Replacements in a minibinder against a bacterial protein

The target is a bacterial succinylglutamate desuccinylase/aspartoacylase catalytic domain-containing protein.

Target sequence: MIKSVFSIDLPVLESMHIWKNRLEPLNKTGNEKRICIVSGIHGDELEGQYICYEIIRRIQTNLHLLHGIIDIYPCLNPLGIESLTRGIPAFDLDLNRCFPGNKNGDMAENAAQAIVEDILGAELCVDLHSSNIFLREIPQVRMIEENAKMLLPYAKLLNLDFVWVHPSATVQNATLTHALNSSGVPTIAVEMGTGMRITNQFGDQITEGIFCLLKELGMWDGEVITPKTPIISSEGQSEVTMVHANASGIFLPAVEHWMGIKEGEVIGDIVNSLTGEINQHILAPCGGMVFTLREYPVVNEGSLIVRILGGDFS

Starting binder: GFDEERFREQLEKIARYYARQGFTVRNFRLIENGDGTYDPEFDVDDASKDDDLEYELILEISQLAKQYN

Co-folded model of the target and the binder:
């Protein structure tokens, strides 16, 4: 059932809504677990649009297999989605800086508060992101060490390639994910692909992972795959090595995303389009898998080129 | 060996790149751990209001020190 989570009248006889689609079992007992799946907090991150469509379509066509409540919020930032902007276009605001919100605040703070209030009491929230427009990422979760004990059991079910547990050098306390984790709703932010794009293969991978998660929670009786075992950085199996540009120019990759590479192999070149010269040859400082690859080819000194996930993959 | 000179050279390039995006690194210092490794401590001023890029900056600086440890 489609419900309005938040609405506001716009100046010229229009209304903005944040919608959810609540999927419910045919025969409710009153003790159903509830999970939330959210997407579209940033208007330039679109992978979750595909994932939400696939989840809703598969469940609605097989509703007899559902034994829990699933609230799906495809677009938390509807104005941003329509304008393909990261933030809320009329207000120059990142909605993910407004949580947990304020009922007495501005429109963005009101929306943020309404979102949190609607999700409270859920068993779990999955927050679907793409990467930014500069980078291509494998399907992964990033979490601070403080949350790892709570979140790793769920992350292992999501069919991820990688879980990046990192120290909290600075905690972003105004995000939806932080607000929910601090309020007793375990929340996992999934990152994949590239901004302004949909990578169907990654969307399919995470859709299958969500059904694996639902089955483990007793909410889904359908057939599911065996999820991948993710590589987990905190368990000493792999090290993350970054390679940055040391010249400005146009990056021409010699590697593909999620490719194995050996120490000393060519990652690519940074070239000068005017002179036809190579400003930098970029070589792999170590072996491993290229899990992050520069998508946006214009680079400056300090631009991230690749992340290499080291370890034994043979 | 921690190669502080190489670390600071690379850090300065990364910080300059992010400054063009509206992020300023402030109060930077290296904290020596008891085993001869170092961790960075710093603040970020963000005028761009792009939390994904801020998060990437924090990760990149934090992980950079590990590469030179």
């Amino acid at each position: 059932m489609i419900k309005s989570v938040f609405s506001i009248d716009l100046p010229v006889l229009e209304s903005m809504h944040i919608w959810k689609n609540r999927l419910e079992p045919l025969n409710k007992t009153g003790n159903e677990k509830r999970i939330c799946i959210v997407s579209g907090i940033h208007g330039d991150e679109l992978e979750g649009q595909y994932i939400c469509y696939e989840i809703i379509r598969r469940i609605q066509t097989n509703l007899h297999l559902l034994h829990g409540i699933i609230d799906i919020y495809p677009c938390l930032n509807p104005l941003g989605i329509e304008s393909l902007t990261r933030g809320i276009p009329a207000f120059d605001l990142d909605l993910n800086r407004c949580f947990p919100g304020n009922k007495n605040g501005d429109m963005a703070e009101n929306a943020a508060q309404a979102i949190v209030e609607d999700i409270l009491g859920a068993e779990l929230c999955v927050d679907l992101h793409s990467s930014n427009i500069f980078l291509r990422e494998i399907p992964q979760v990033r979490m601070i060490e403080e949350n790892a004990k709570m979140l790793l059991p769920y992350a292992k079910l999501l069919n991820l390639d990688f879980v990046w547990v990192h120290p909290s050098a600075t905690v972003q306390n105004a995000t939806l994910t932080h607000a929910l984790n601090s309020s007793g709703v375990p929340t996992i932010a999934v990152e994949m692909g590239t901004g302004m794009r949909i990578t169907n293969q990654f969307g399919d991978q995470i859709t299958e992972g969500i059904f694996c998660l639902l089955k483990e929670l007793g909410m889904w009786d359908g057939e599911v795959i065996t999820p991948k075992t993710p590589i987990i950085s905190s368990e000493g199996q792999s090290e993350v090595t970054m390679v940055h540009a040391n010249a400005s120019g146009i990056f021409l990759p010699a590697v593909e995303h999620w490719m194995g590479i050996k120490e000393g192999e060519v990652i690519g070149d940074i070239v000068n389009s005017l002179t036809g010269e190579i400003n930098q040859h970029i070589l792999a400082p170590c072996g491993g898998m290229v899990f992050t690859l520069r998508e946006y080819p214009v680079v400056n000194e300090g631009s991230l080129i690749v992340r290499i996930l080291g370890g034994d993959f043979s | 060996g921690f190669d502080e000179e190489r670390f600071r050279e690379q850090l300065e390039k990364i910080a300059r790149y992010y400054a063009r995006q509206g992020f300023t690194v402030r109060n930077f210092r290296l904290i020596e751990n008891g085993d001869g490794t170092y961790d960075p401590e710093f603040d970020v001023d963000d005028a761009s209001k792009d939390d994904d890029l801020e998060y990437e900056l924090i990760l990149e600086i934090s992980q950079l020190a590990k590469q030179y440890n």

Every structure and every effect on binding described here is predicted by computer rather than measured.

1. How does Y17H+D52K alter the way the binder recognises the target? Predicted recognition improves, and this design becomes the template, the best so far and the basis for the next round. In binder helix 2, D52 sits unfavourably near the target's acidic E45 and E191. Lysine forms salt bridges with them and a hydrogen bond to the target's S130 backbone, though it now faces like charge at target R86. In helix 1, H17 adds a hydrogen bond to target S303, so either replacement may contribute.

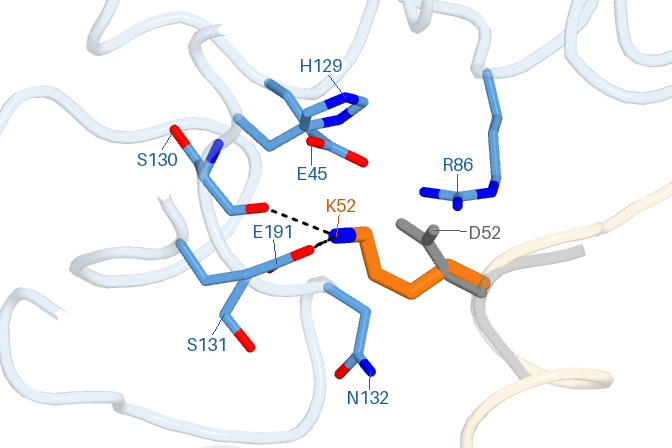
D52K near target E45, R86, S130 and E191, with the old side chain gray, the new one orange and target residues blue. In every panel, a dashed line is a polar contact in that particular model; the text goes by what most predictions agree on, which may be fewer bonds.

2. Say we put I14V+D51L into the binder: gain, loss, or no real change? No real change in binding is predicted, and the template stays. Valine rests against target H244 as isoleucine does. L51 gives up aspartate's hydrogen bonds and its salt bridge to target R86, but escapes the like charge of target D94 and touches V171. These effects may cancel.

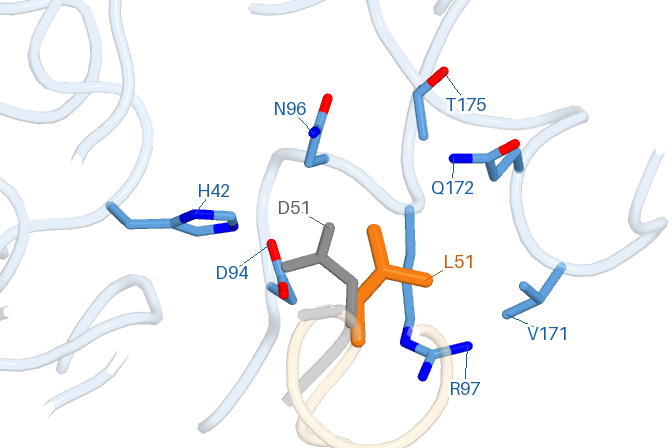
D51L among target H42, D94, N96, R97 and V171.

3. If K52S+K66I were the only difference from the template, would binding remain the same? No, it is predicted to fall sharply, and the pair is dropped. The variant cannot be reliably placed on the target. Binder K66 only grazes target P167, so the likelier cause is that short, neutral serine cannot supply K52's salt bridges.

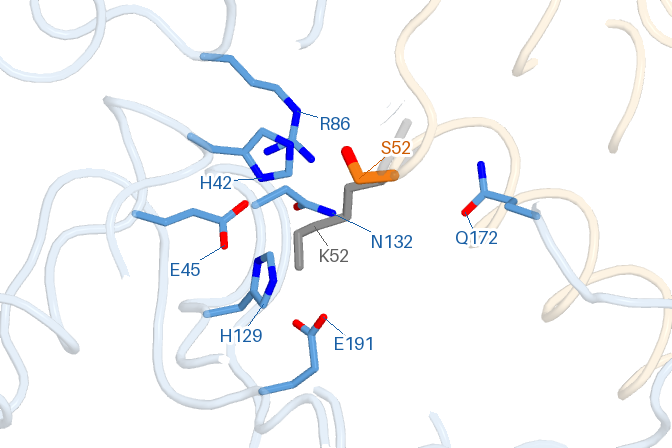
K52S overlaid on the template's pose, near target E45, R86 and E191.

4. Suppose K49R+K52P were introduced: what would happen to binding? It is expected to weaken greatly, so the template stands. No dependable binding arrangement emerges. Arginine keeps the charge that binder loop residue K49 offers target D92, whereas proline removes the charge at 52 and may disturb helix 2, making it the stronger suspect.

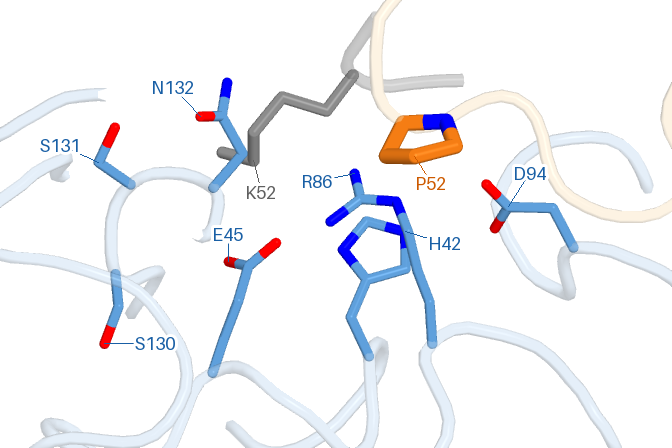
K52P overlaid on the template's pose, near target E45, R86 and S130.

5. Is Q21M+Q67H neutral as far as binding goes? No, it is predicted to be detrimental and is not kept. Binder M21 makes fuller contact with target F134. In helix 2, H67 hydrogen-bonds to target E239 but loses glutamine's contact with target T241 and its bond to the M242 backbone, possibly a poor trade.

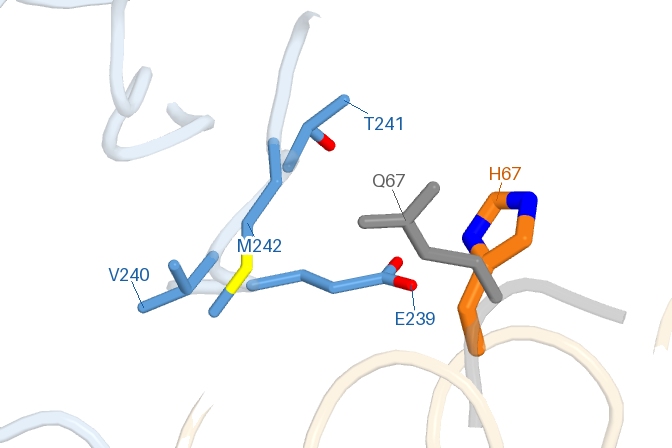
Q67H beside target E239, T241 and M242.

6. How does H17E+K49N affect recognition? Modelled recognition improves, giving a new template. Binder E17 retains the hydrogen bond to target S303 and adds another to N300, suggesting that this polar loop suits a carboxylate. Binder N49 exchanges a salt bridge with target D92 for a bond to its backbone and contact with L93. The round does not separate their contributions.

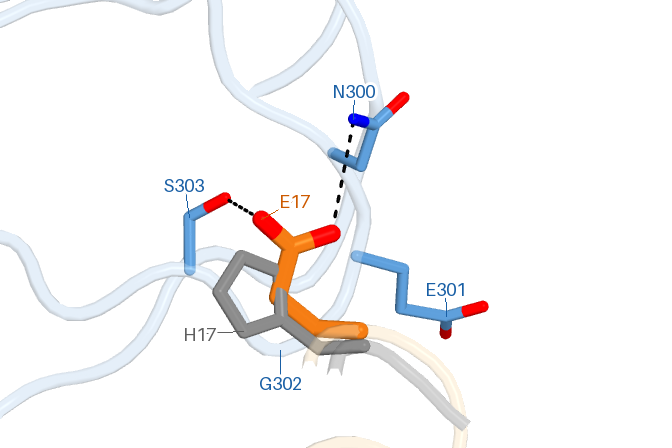
H17E beside target N300, G302 and S303.

7. Say we make S62H+Q63M: gain, loss, or no real change? A gain is predicted, and both replacements enter the template. In helix 2, S62 only brushes target T170, while the larger histidine lies against A169 and T170. Binder M63 keeps glutamine's partners, target W164 and M242, and may suit their nonpolar side chains better.

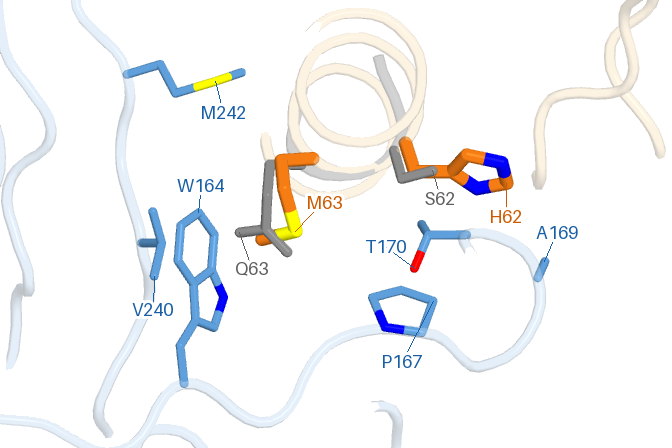
S62H+Q63M near target W164, A169, T170 and M242.

8. If D46V+K52R were the only difference, would binding hold steady? No, computed binding decreases, and the template stays. Valine removes the salt bridge from binder strand 4 to target R97. Binder R52 still pairs with target E191, but loses E45 and approaches the positive R142. This hints that shape matters at 52 as well as charge.

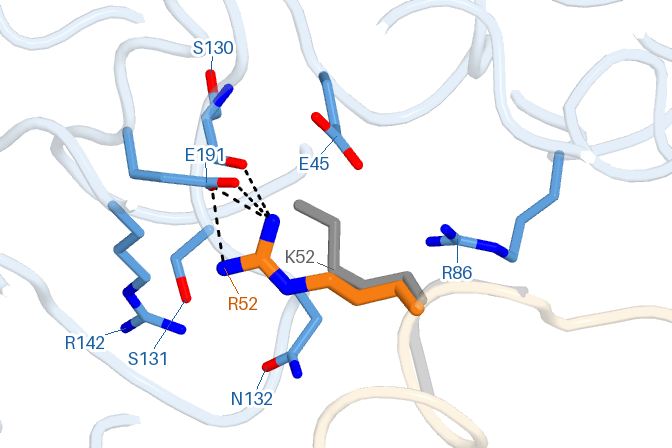
K52R among target E45, R86, R142 and E191.

9. Suppose the binder carried D46G+L53N: what would happen? Binding is predicted to weaken, and neither replacement is kept. Glycine has no side chain to pair with target R97. Binder N53 hydrogen-bonds to target N132 but gives up leucine's nonpolar contact with target F134. Either loss could be responsible.

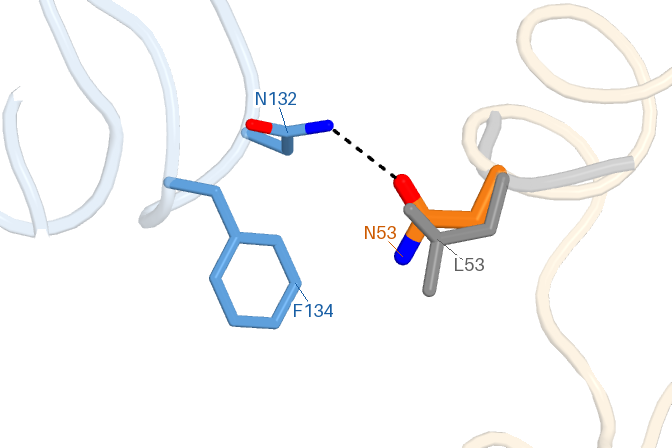
L53N beside target N132 and F134.

10. Is K52R+E56D a neutral change? No, it is predicted to be highly detrimental, so the template stands. Binder R52 pairs with target E137 and E191, again missing E45 and nearing R142. The shorter D56 keeps its salt bridge to target R142 but loses R307, which pairs with binder E60 instead. Binder L53 also loses its packing. Comparison with round 8 suggests that, alongside R52, shortening E56 costs more than D46V does.

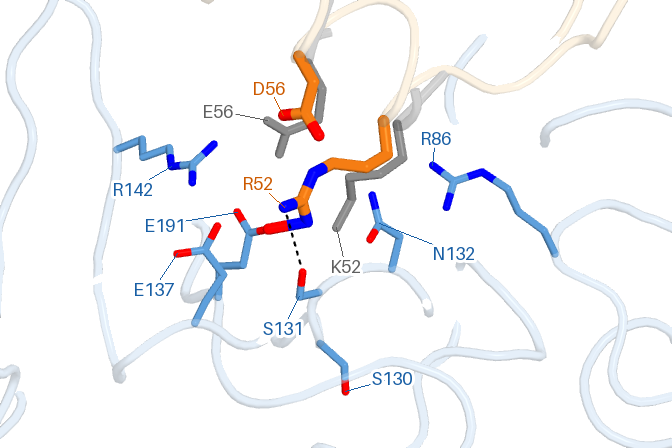
K52R+E56D near target R86, E137, R142 and E191.

11. How does D46S+Y55F alter recognition? Predicted recognition worsens, and the pair is set aside. Binder S46 offers target R97 a hydrogen bond in place of a salt bridge. Binder F55 still lies against target H166 and Q172 but, lacking tyrosine's hydroxyl, loses the hydrogen bond to H166 and the contact with R142. Both losses of polar chemistry may matter.

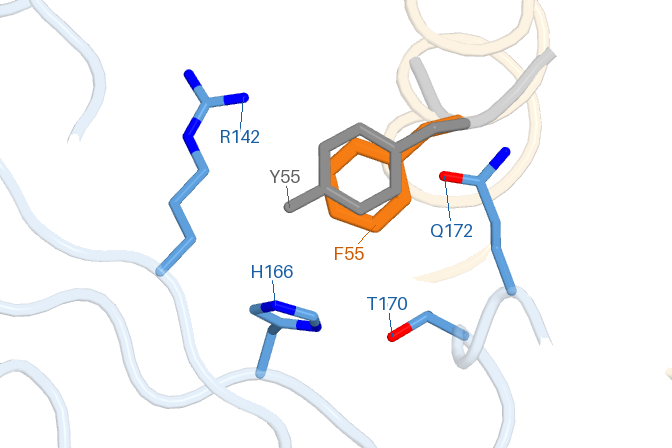
Y55F beside target R142, H166 and Q172.

12. Say we build in D51N+K52W: gain, loss, or no real change? A loss is predicted, leaving the template as it is. Binder N51 loses hydrogen bonds to target H42, N96 and Q172. Tryptophan contacts target H42, R86, N132 and E191 but cannot form salt bridges. Since round 2 tolerates losing D51, the missing lysine seems the likelier cause.

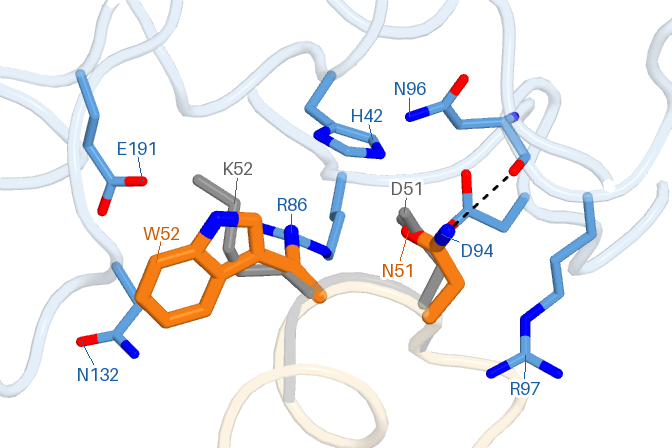
D51N+K52W among target H42, R86, D94, N96 and E191.

13. If only D46Y+E60F distinguished the binder from the template, would binding be the same? No, it is expected to drop steeply, and the variant is discarded. Its position on the target is too uncertain for contacts to explain why. The replacements remove the acids that pair with target R97 and hydrogen-bond to target H244, and the bulky rings may also fit poorly.

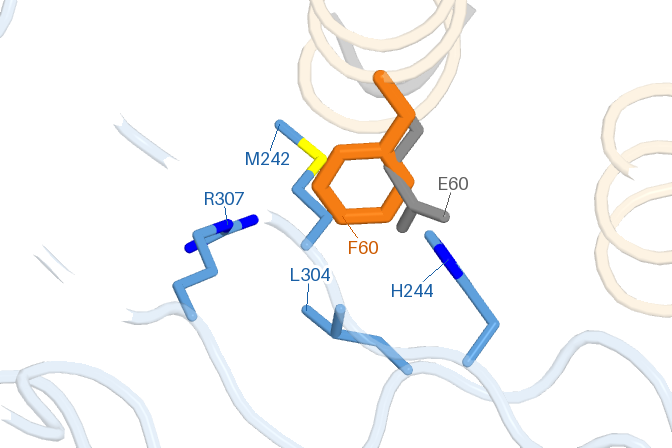
E60F near target M242, H244, L304 and R307.

14. Suppose E17A+K52L were introduced: how would binding respond? It is predicted to weaken greatly, so the template stays. Alanine cannot make glutamate's hydrogen bonds to target N300 and S303. Leucine touches target R86, S131 and N132 but offers E45 and E191 no opposite charge. New contacts elsewhere, including a salt bridge from binder K13 to target E301, apparently do not compensate.

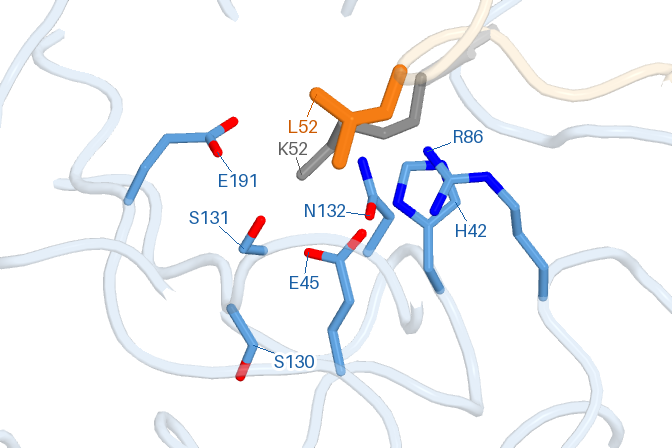
K52L among target E45, R86, S131, N132 and E191.

15. Is S48A+M63Y neutral for binding? No, it is predicted to be beneficial, and both replacements are kept. Binder loop position 48 makes no lasting target contact with either side chain. Y63 keeps methionine's contacts with target W164 and M242, extends to H166, P167 and V240, and hydrogen-bonds to W164. Its broad ring and polar tip probably explain the gain, though it is not tested alone.

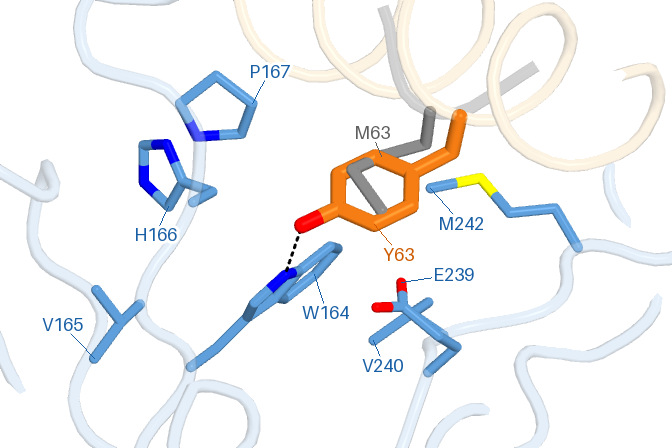
M63Y among target W164, H166, P167, V240 and M242.

The design from round 15 is the best overall, with a confidently modelled interface and far better predicted binding than the start. It carries Y17E+S48A+K49N+D52K+S62H+Q63Y.

Final binder: GFDEERFREQLEKIAREYARQGFTVRNFRLIENGDGTYDPEFDVDDAANDDKLEYELILEIHYLAKQYN

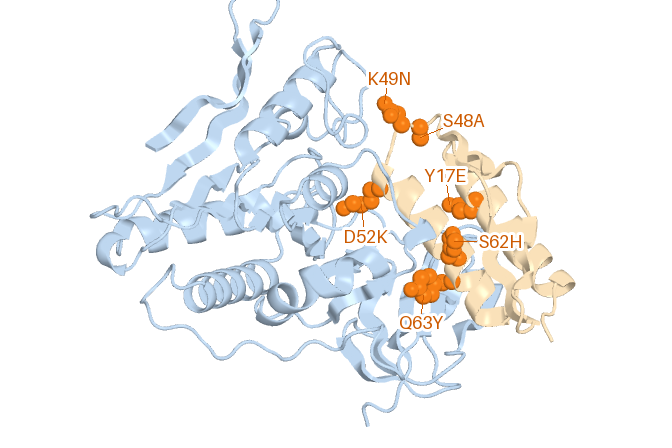
The final complex, with the target pale blue, the binder pale orange and side chains that differ from the start as orange spheres.

What does this target want from a binder? Because replacements come in pairs, preferences at single positions are inferences. The predictions favor matched charges early in helix 2, above all lysine at 52 facing target E45 and E191. They also favor glutamate at 56, long enough to reach target R142 and R307, and aspartate at strand position 46 for target R97. Nearby, leucine at 53 covers target F134, and tyrosine at 55 bonds to target H166.

Further along the helix, they favor histidine at 62 against target A169 and T170, and tyrosine at 63 across the target patch around W164 and M242. Hydrogen bonds complete the interface: binder E60 to target H244, binder Q67 to the target's M242 backbone, and binder E17 to target N300 and S303.

Binder positions 14 and 51 appear more forgiving. The predictions argue against replacing K52, even with arginine, and against removing the charge at 46, shortening E56, putting phenylalanine at 60 or stripping the hydrogen-bonding groups from 17 and 55.